A binder for this Sel1 repeat family protein from Hyphomonas faces a mixed chemical problem. The site runs across a series of helices, where greasy and aromatic side chains lie among acids, bases and amides. Covering the greasy parts displaces water, which is favorable, but any polar group buried along the way needs a new partner.

The target sequence is: MMNGVGLFQEAITLVASDRGGNALLRGADMMRRAADAGHIAAANNYGAMLHAGRVVRQDLVAARAYYHQAASAGHPTGLFNLGFMCFHGLGGAADHRRARFLFLRAAQQDETDAITYLGLMLMSGQGGEADPAAARNWWSRGAALGNSRCAFNLGIAHAGGHGSPQDLVKAWRWFRQSERLGNTQAAKELRRLELAMSAEEQDRAFRRAG

The starting design, a 69-residue minibinder, is: MRKFKRNNSKDYSAIKKKKKELGELEDEIKKLAKKGDKESIKKAKKLLKKLYFKKIIFLATGGIYFFFD

Here is the predicted structure of the unmutated complex.
């Protein structure tokens, strides 16, 4: 009988092999067994399988329970996934206060999707008081870690003047960084800003962007 | 390793309506910016503030998956 670590490693091997349905089904079953034996990463991974419903039949209630298992152990992706379930009301009631707390814990471990969501909640005041300055600080950290959505949201924040005066030069630079990080949607925002920016603003943006 | 991809929204009609409203504002801003006179540009910058406020609220209310997908 394999222990949880052995079951987890075999499950990863089977899923990664991409040899078709039987291997995927056996890998999913071994992942579930590893999760049930207490393996934290397996709990997160099996929760994700239930959430997506591609290898196993979708079960959002069960997915939320497995994510809770991983989150309880402090697993950063598990914290994010449970937070996501709470934010959107998946597999249970929506709970924005809990989602914000879970995203904060995941963000403190540099989980950049959690940083993205936490910043949105801080900007809008979901699950607690609004704090646009904290949102920009978190998104700056996420952008530095390579998350293109954090950079994109900083562009939005500066272009809209959210918690600071409107600054189209800063907005342009953040959208440019989002594009460099792979977000092709930033190109539309760059063109929109350029149409409204003065020649002086464009010079400042282009000179420092290089 | 496992990040949940976009989940199907319970209210696609409301999301679609919000995306249309954003698009209309974007078009108005473009018209004003292309006119290019001082008053049109000033108005375009004001509408940019409105646009980006609406975009952040849209993303915060679950639109993040529909906006980027």
């Amino acid at each position: 009988m394999m222990n949880g670590v052995g079951l987890f490693q075999e499950a990863i091997t089977l899923v990664a092999s991409d040899r078709g349905g039987n291997a995927l089904l056996r890998g999913a079953d071994m992942m579930r067994r590893a999760a049930d034996a207490g393996h934290i990463a397996a709990a997160n991974n099996y929760g994700a399988m239930l959430h997506a419903g591609r290898v196993v039949r979708q079960d959002l209630v069960a997915a939320r329970a497995y994510y809770h298992q991983a989150a309880s152990a402090g697993h950063p992706t598990g914290l994010f996934n449970l937070g996501f379930m709470c934010f959107h009301g998946l597999g249970g009631a929506a709970d924005h206060r809990r989602a914000r707390f879970l995203f904060l814990r995941a963000a403190q471990q540099d989980e950049t999707d959690a940083i993205t969501y936490l910043g949105l909640m801080l900007m809008s005041g979901q699950g607690g008081e609004a704090d646009p300055a904290a949102a920009r600080n978190w998104w700056s950290r996420g952008a530095a870690l390579g998350n293109s959505r954090c950079a994109f949201n900083l562009g939005i924040a500066h272009a809209g003047g959210h918690g600071s005066p409107q600054d189209l030069v800063k907005a342009w630079r953040w959208f440019r960084q989002s594009e460099r990080l792979g977000n092709t949607q930033a190109a539309k925002e760059l063109r929109r800003l350029e149409l409204a920016m003065s020649a002086e603003e464009q010079d400042r943006a282009f000179r420092r962007a290089g | 390793m496992r990040k949940f991809k976009r989940n199907n929204s319970k209210d696609y009609s409301a999301i679609k309506k919000k995306k249309k409203e954003l698009g209309e504002l974007e078009d108005e801003i473009k018209k004003l910016a292309k006119k290019g006179d001082k008053e049109s540009i000033k108005k375009a910058k004001k509408l940019l503030k409105k646009l980006y406020f609406k975009k952040i609220i849209f993303l915060a209310t679950g639109g993040i998956y529909f906006f980027f997908d």

Every structure and effect described here comes from computer prediction, not measurement. The binder starts with an N-terminal tail followed by three helices, the second of which makes the broadest contact. Each round changes binder residues in the best design so far, called the reference, and is judged against it.

Problem: In round 1, binder Leu48 in helix 2 rests on target Leu168, Arg192 and Leu193, while binder Tyr65 in helix 3 lies against target Phe84. How would you describe the impact of L48M+Y65E on binding?

Solution: Positive, the prediction says, and this becomes the reference. Met48 keeps the leucine's partners and also reaches target Ala196. Glu65 stays against target Phe84 and adds a hydrogen bond to target Tyr117. Methionine's flexible reach and the new polar pairing are both plausible contributors.

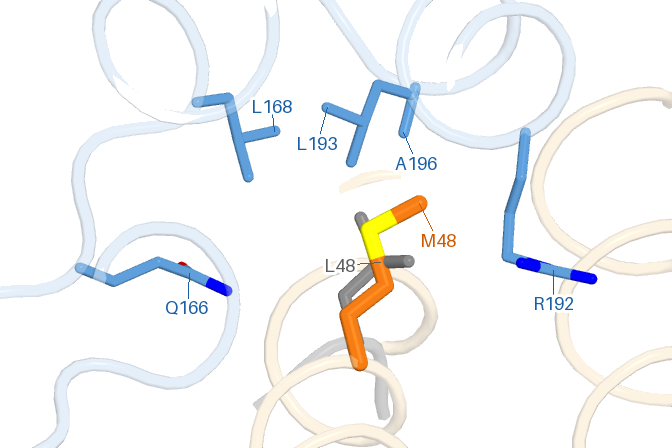
L48M beside target Leu168, Arg192, Leu193 and Ala196, with the old side chain gray, the new one orange and target residues blue. The close-ups each come from a single predicted structure, whose polar contacts are dashed; the text goes by what most predictions agree on, which may be fewer bonds.

Problem: In round 2, binder Met48 occupies that same patch, and the backbone of binder Ala60 hydrogen-bonds to target Gln126. Identify the impact of M48F+A60M on predicted binding strength.

Solution: Predicted strength falls sharply, and the reference stays. The binder has no reliable placement, so there are no new contacts to read. A rigid ring at 48 or a longer side chain at 60 may be hard to accommodate.

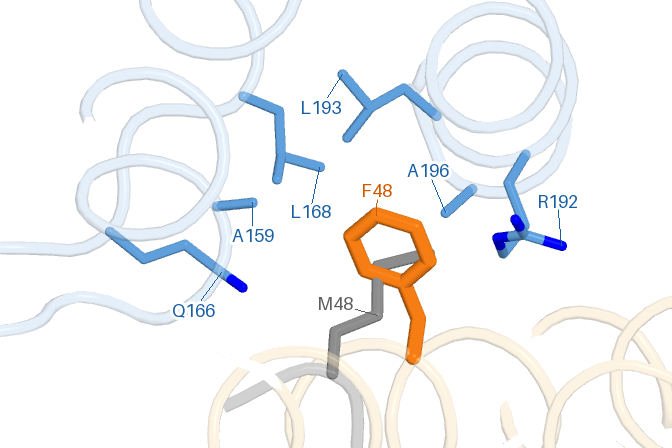
M48F with target Leu168, Arg192, Leu193 and Ala196.

Problem: In round 3, binder Arg2 and Lys5 in the tail have no lasting contacts. In helix 2, Leu59 sits on target Leu120 and Gly62 grazes target His88. Any binding benefit from R2K+K5Y+L59Q+G62Y?

Solution: Yes, a predicted benefit, and all four changes carry forward. Tyr5 hydrogen-bonds to target Asp113, while Gln59 keeps target Leu120 and hydrogen-bonds to target Asn153. Lys2 and Tyr62 only skim the surface. Binder Lys3 also picks up salt bridges to target Glu111 and Asp113. Better polar pairing may explain the gain, though no change is isolated.

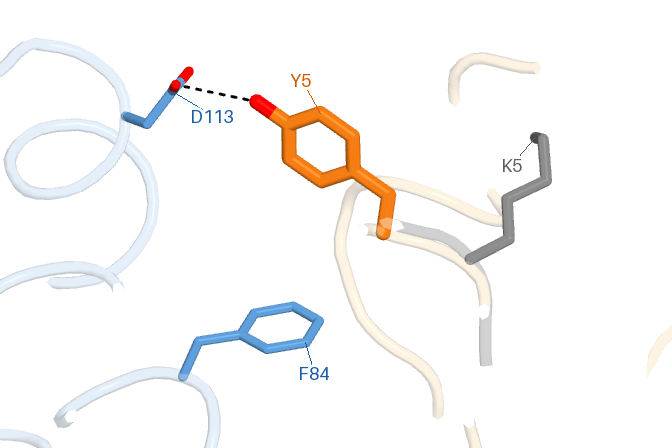
K5Y with target Phe84 and Asp113.

Problem: In round 4, binder Tyr5 holds its bond to target Asp113, and binder Asp37, in a loop, has no regular partner. Statement: Y5D+D37T would impair recognition of the target. True?

Solution: Not true; predicted recognition stays steady, and the reference is kept. Asp5 gives up the bond and merely brushes target His51, while Thr37 remains out of contact. The tyrosine's hydrogen bond appears dispensable.

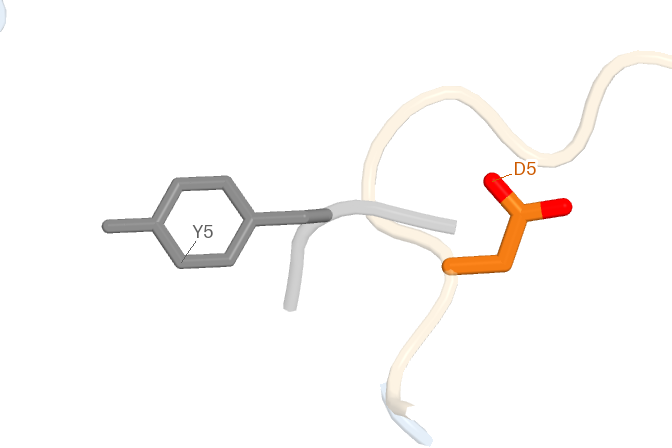
Y5D, with the old binder laid onto the new pose and no target residue near enough to draw.

Problem: In round 5, binder Phe4 lies on target His51 and Ala52. Binder Lys45 touches target Leu168 and Ala196, forms a salt bridge with target Glu201 and bonds to target Gln166 through its backbone. Predict the direction in which F4V+K45L shifts affinity.

Solution: Neither direction; predicted affinity is about the same, so neither change is kept. Val4 retains the ring's partners and adds target Ala48 and a backbone bond to target Asn81. Leu45 holds target Gln166 and Leu168 but loses the rest. Either the salt bridge matters little or new tail contacts offset its loss.

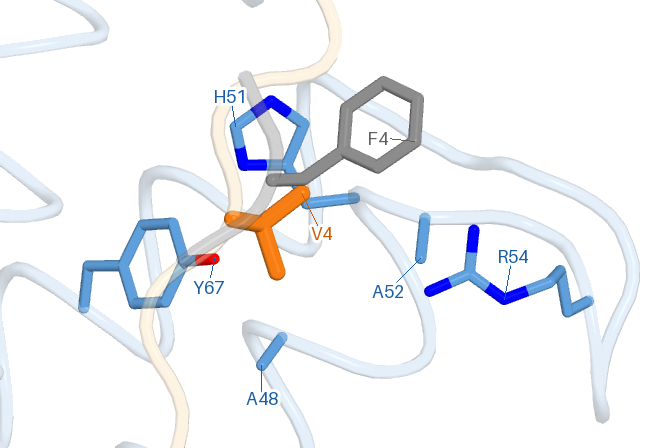
F4V with target Ala48, His51 and Ala52.

Problem: In round 6, binder Lys2 grazes target Ala48, Gln59 contacts target Leu120 and Asn153, and Ala60 bonds to target Gln126. Binder Ile64 in helix 3 nestles among target Thr116, Tyr117, Leu120 and Arg149. How would you describe the impact of K2M+Q59V+A60Y+I64Q on binding?

Solution: Strongly negative in the prediction, and the reference stands. Met2 gains backbone bonds to target Asn44, Asn45 and Asn81, but Val59 and Tyr60 lose the hydrogen bonds at their positions. Gln64 retains only target Arg149. A polar amide probably suits that largely nonpolar patch poorly, though the other changes may share the blame.

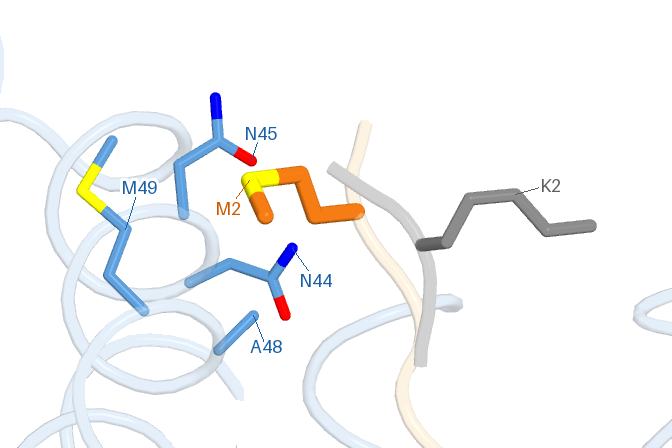
K2M with target Asn44, Asn45 and Ala48.

Problem: In round 7, binder Asn7 just reaches target Leu90, and binder Ala60 has its backbone bond to target Gln126. Identify the impact of N7Y+A60N on predicted binding strength.

Solution: Predicted strength decreases, so both changes are dropped. Tyr7 finds no stable partner. Asn60 touches target Leu120 and Gln126 and hydrogen-bonds to target Ser124, but the backbone bond disappears, as do some tail interactions. Methionine, tyrosine and asparagine at 60 all appear in poorer designs, suggesting a preference for a small residue, although none is tested alone.

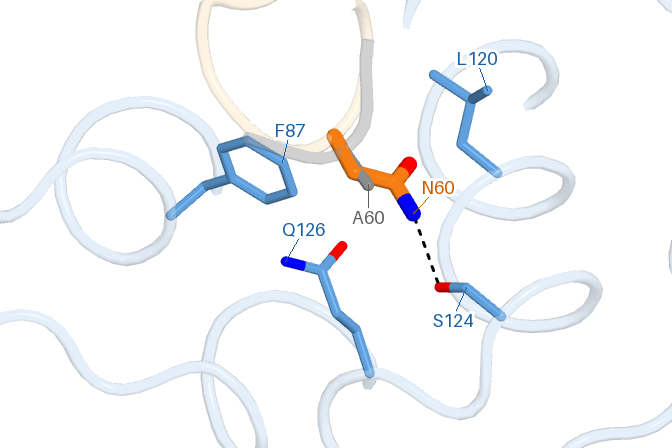
A60N with target Leu120, Ser124 and Gln126.

Problem: In round 8, binder Asn7 again skims target Leu90, while binder Leu22 in helix 1 has no consistent target contact. Any binding benefit from N7L+L22M?

Solution: No predicted benefit, no harm, and no new reference. Neither new side chain settles on the target. Binder Met1 gains target Phe80 and Phe84 as binder Lys3 loses its salt bridges, so the tail seems able to trade one grip for another.

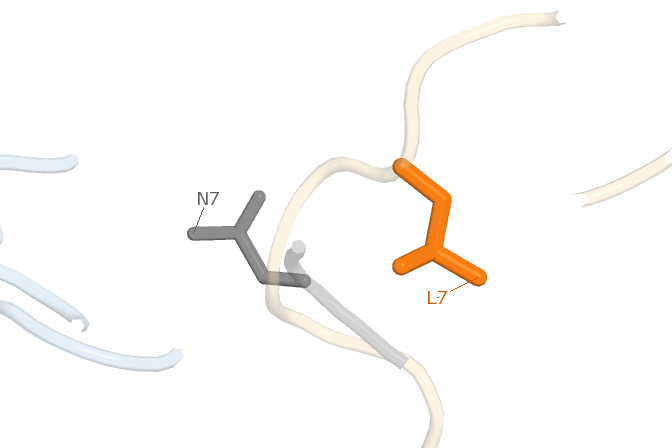
N7L, with the old binder laid onto the new pose and no target residue within drawing range.

Problem: In round 9, binder Lys10 has no fixed partner, Ala33 touches target Leu195 and Ala196, and Phe53 lies against target His162. Binder Ile64 covers its patch around target Tyr117 and Leu120. Statement: K10F+A33R+F53L+I64V would impair recognition. True?

Solution: True, predicted recognition is badly impaired, and the reference remains. Phe10 reaches target His88 and Leu53 keeps target His162, but Arg33 loses target Ala196 and the shorter Val64 loses target Leu120. Thinner nonpolar packing may contribute, though these modest losses do not clearly explain so large a drop.

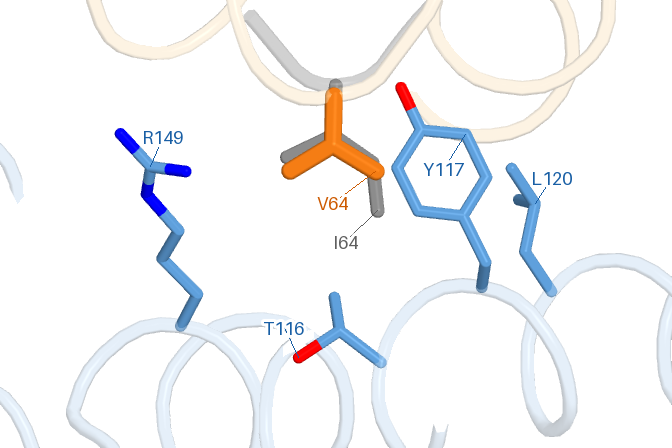
I64V with target Thr116, Tyr117, Leu120 and Arg149.

Problem: In round 10, binder Phe53 meets target His162 through both packing and a backbone bond, while binder Gln59 touches target Leu120 and bonds to target Asn153. Predict the direction in which F53W+Q59M shifts affinity.

Solution: Neither way; affinity is likely unchanged, and the reference holds. Trp53 still leans on target His162, and Met59 touches both of the glutamine's partners. Both hydrogen bonds are gone, suggesting that packing can stand in for them.

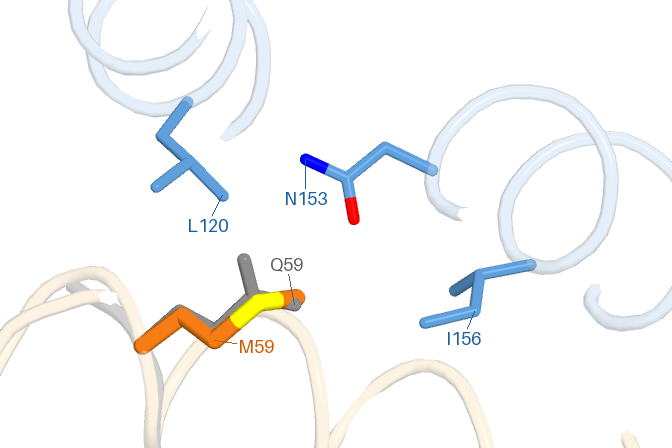
Q59M with target Leu120, Asn153 and Ile156.

Problem: In round 11, binder Lys45 pairs with target Glu201. Binder Tyr52 lies on target Ile156 and Ala159 and hydrogen-bonds to target Glu189 and Arg192. Binder Gly63 grazes target His88 and Tyr117, and binder Phe67 covers target Phe152 and Ile156. How would you describe the impact of K45L+Y52N+G63M+F67L on binding?

Solution: Very negative, most likely, with no dependable model of the complex, so nothing carries forward. K45L is tolerated in round 5, which points toward the other changes. Two interface rings are removed, and the glycine before helix 3 gains a side chain that may hinder the turn.

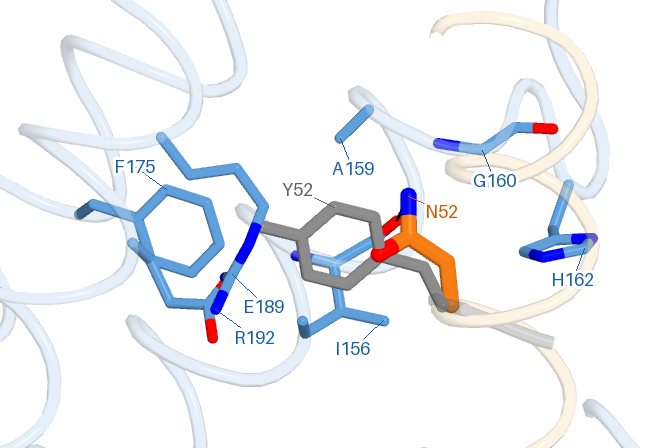
Y52N with target Ile156, Ala159, Glu189 and Arg192.

Problem: In round 12, binder Ala33 in helix 1 sits against target Leu195 and Ala196, and binder Phe68 rests on target Arg149 and Phe152. Identify the impact of A33R+F68V on predicted binding strength.

Solution: Predicted strength drops steeply, leaving the reference in place. Arg33 keeps both neighbors and bonds to the backbone of target Leu195 and Met197. Val68 loses both of the ring's partners and only brushes target Gln185. Lost aromatic packing is a plausible cause, but A33R also appears in round 9's large decline and cannot be cleared.

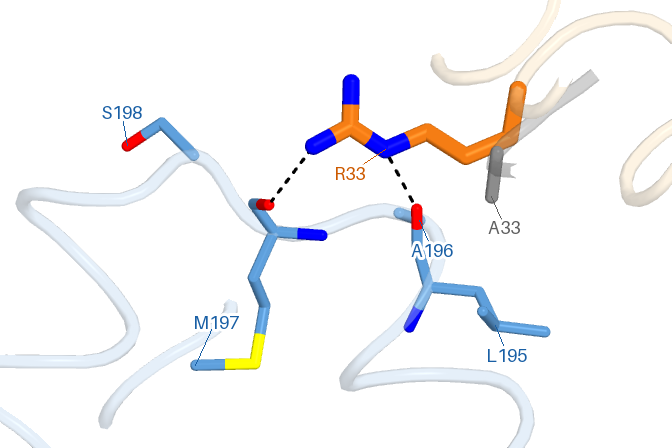
A33R with target Leu195, Ala196 and Met197.

Problem: In round 13, binder Tyr52 spans target Ile156, Ala159, Glu189 and Arg192, and binder Phe53 sits on target His162. Any binding benefit from Y52Q+F53Y?

Solution: None. The pair is a predicted liability and is set aside. Tyr53 preserves the phenylalanine's contacts. Gln52 touches target Ile156, Ala159 and Gly160 but loses both hydrogen bonds. Position 52 is the likelier cause: tyrosine offers a broad nonpolar face and a far-reaching hydroxyl, a combination that neither glutamine nor asparagine supplies.

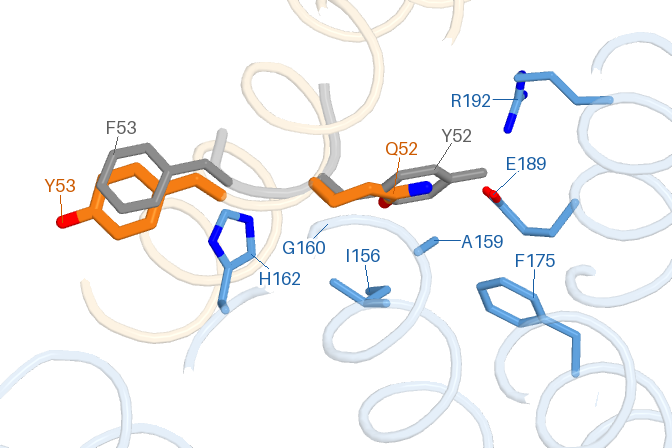
Y52Q+F53Y with target Ile156, Ala159, His162, Glu189 and Arg192.

Problem: In round 14, binder Tyr5 bonds to target Asp113 and binder Ile41 skims target Leu195 and Ala196. Binder Phe53 and Gln59 hold target His162 and Asn153, respectively. Statement: Y5F+I41K+F53W+Q59M would impair recognition. True?

Solution: Not true; modelled recognition is about level, and the reference continues. Phe5 lies against target Phe80 and Asp113, and Lys41 bonds to the backbone of target Met197. Trp53 and Met59 stay on target His162 and Leu120. Once again, the original hydrogen bonds at 5, 53 and 59 look replaceable.

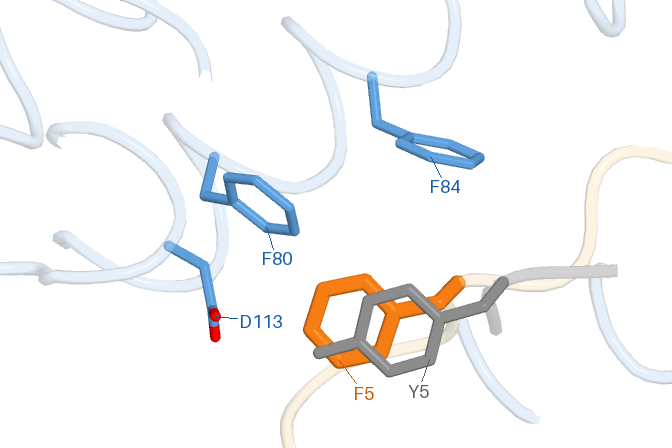
Y5F with target Phe80, Phe84 and Asp113.

Problem: In round 15, binder Lys45 contacts target Gln166, Leu168, Ala196 and Glu201, while binder Gly63 lies close to target His88 and Tyr117. Predict the direction in which K45Y+G63W shifts affinity.

Solution: Downward; predicted affinity plunges, and the reference stays. No trustworthy bound arrangement emerges, just as in round 11, which also replaces Gly63. That loop may need glycine's small size or backbone freedom, although a ring at 45 could also interfere.

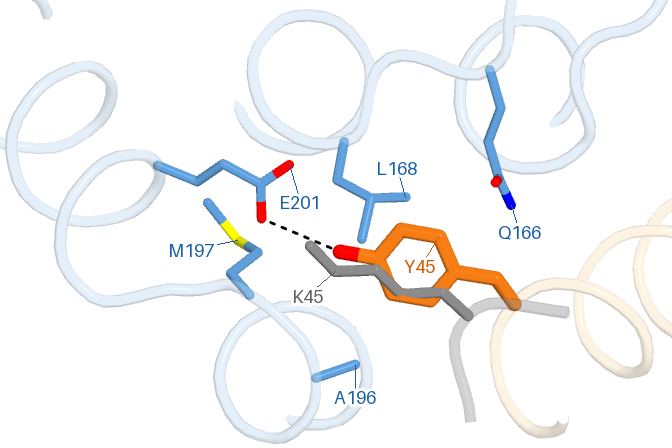
K45Y with target Gln166, Leu168, Ala196 and Glu201.

Problem: In round 16, binder Lys3 touches target Thr77 and Phe80 and pairs with target Glu111 and Asp113. Binder Tyr5 bonds to target Asp113, Asn7 grazes target Leu90, and Asp69 grazes target Gln185. How would you describe the impact of K3T+Y5E+N7L+D69S on binding?

Solution: Negligible, most likely, so none is adopted. Thr3 moves onto target His51 and Ala52, Glu5 forms a salt bridge with target Arg54, and Leu7 meets target Gln58. Ser69 remains marginal. The tail apparently has another, equally serviceable way to lie.

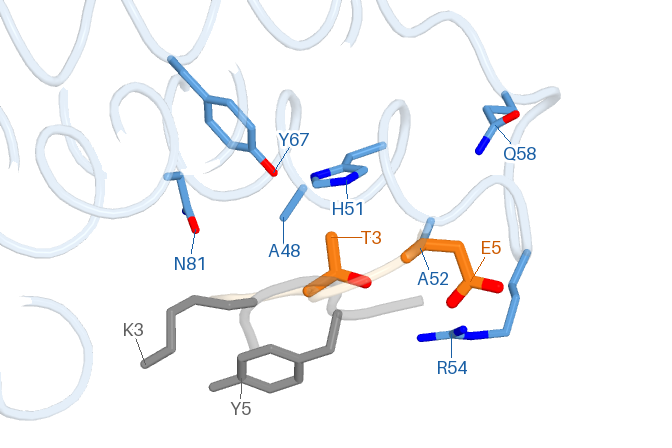
K3T+Y5E with target His51, Ala52, Arg54 and Gln58.

Problem: In round 17, binder Lys3 has those same salt bridges. Binder Ile64, at the start of helix 3, touches target Thr116, Tyr117, Leu120 and Arg149, with a backbone bond to target Tyr117. Identify the impact of K3V+I64P on predicted binding strength.

Solution: Predicted strength increases, and this becomes the reference. Val3 settles on target Ala48, His51 and Ala52, while binder Lys2 takes over the acidic pair. Pro64 loses the backbone bond and target Arg149 but keeps the rest, including target Leu120, which Gln64 and Val64 both lose. Proline may steady the start of the helix, and valine may suit the small target alanines. Their shares cannot be separated.

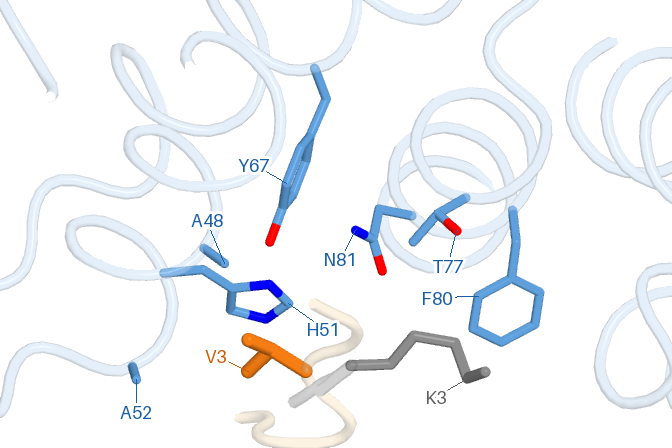
K3V with target Ala48, His51, Ala52, Thr77 and Phe80.

The round 17 design is the overall best, with a confidently modelled interface and a large predicted gain over the start. It carries R2K+K3V+K5Y+L48M+L59Q+G62Y+I64P+Y65E.

Its sequence is: MKVFYRNNSKDYSAIKKKKKELGELEDEIKKLAKKGDKESIKKAKKLMKKLYFKKIIFQATYGPEFFFD

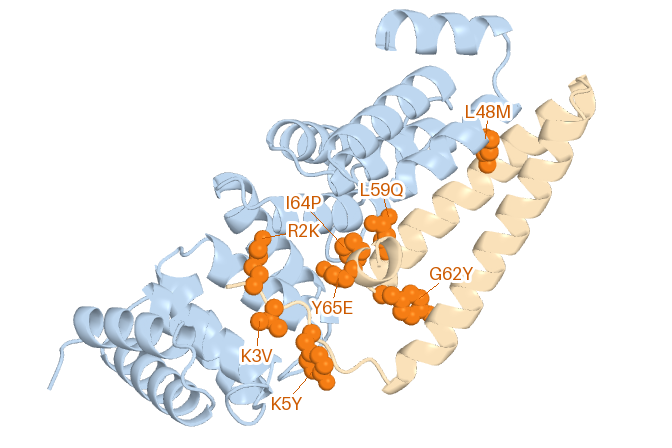
The final complex, with the target pale blue, the binder pale orange and side chains that differ from the start as orange spheres.

So what does this target want? The predictions favor a mostly nonpolar core with well-placed polar tips. In binder helix 2, that means a flexible, greasy residue such as Met48 against target Leu168 and Leu193, and Tyr52 linking target Ile156 to target Glu189 and Arg192. Binder Ile56 and Lys55, both untested, add packing and a salt bridge. In helix 3, the favored set is proline at 64 on target Tyr117 and Leu120, Glu65 bonded to target Tyr117, and aromatic rings at 67 and 68 around target Phe152.

There is more freedom at binder position 53, which accepts phenylalanine or tryptophan, at 59, which accepts glutamine or methionine, and in the tail, which adapts to many substitutions. Because the changes come in groups, the cautions remain inferences: the predictions favor keeping Ala33, Ala60 and Gly63 small, and avoiding rings at 45 and 48, amides at 52 and 64, and smaller side chains at 67 and 68.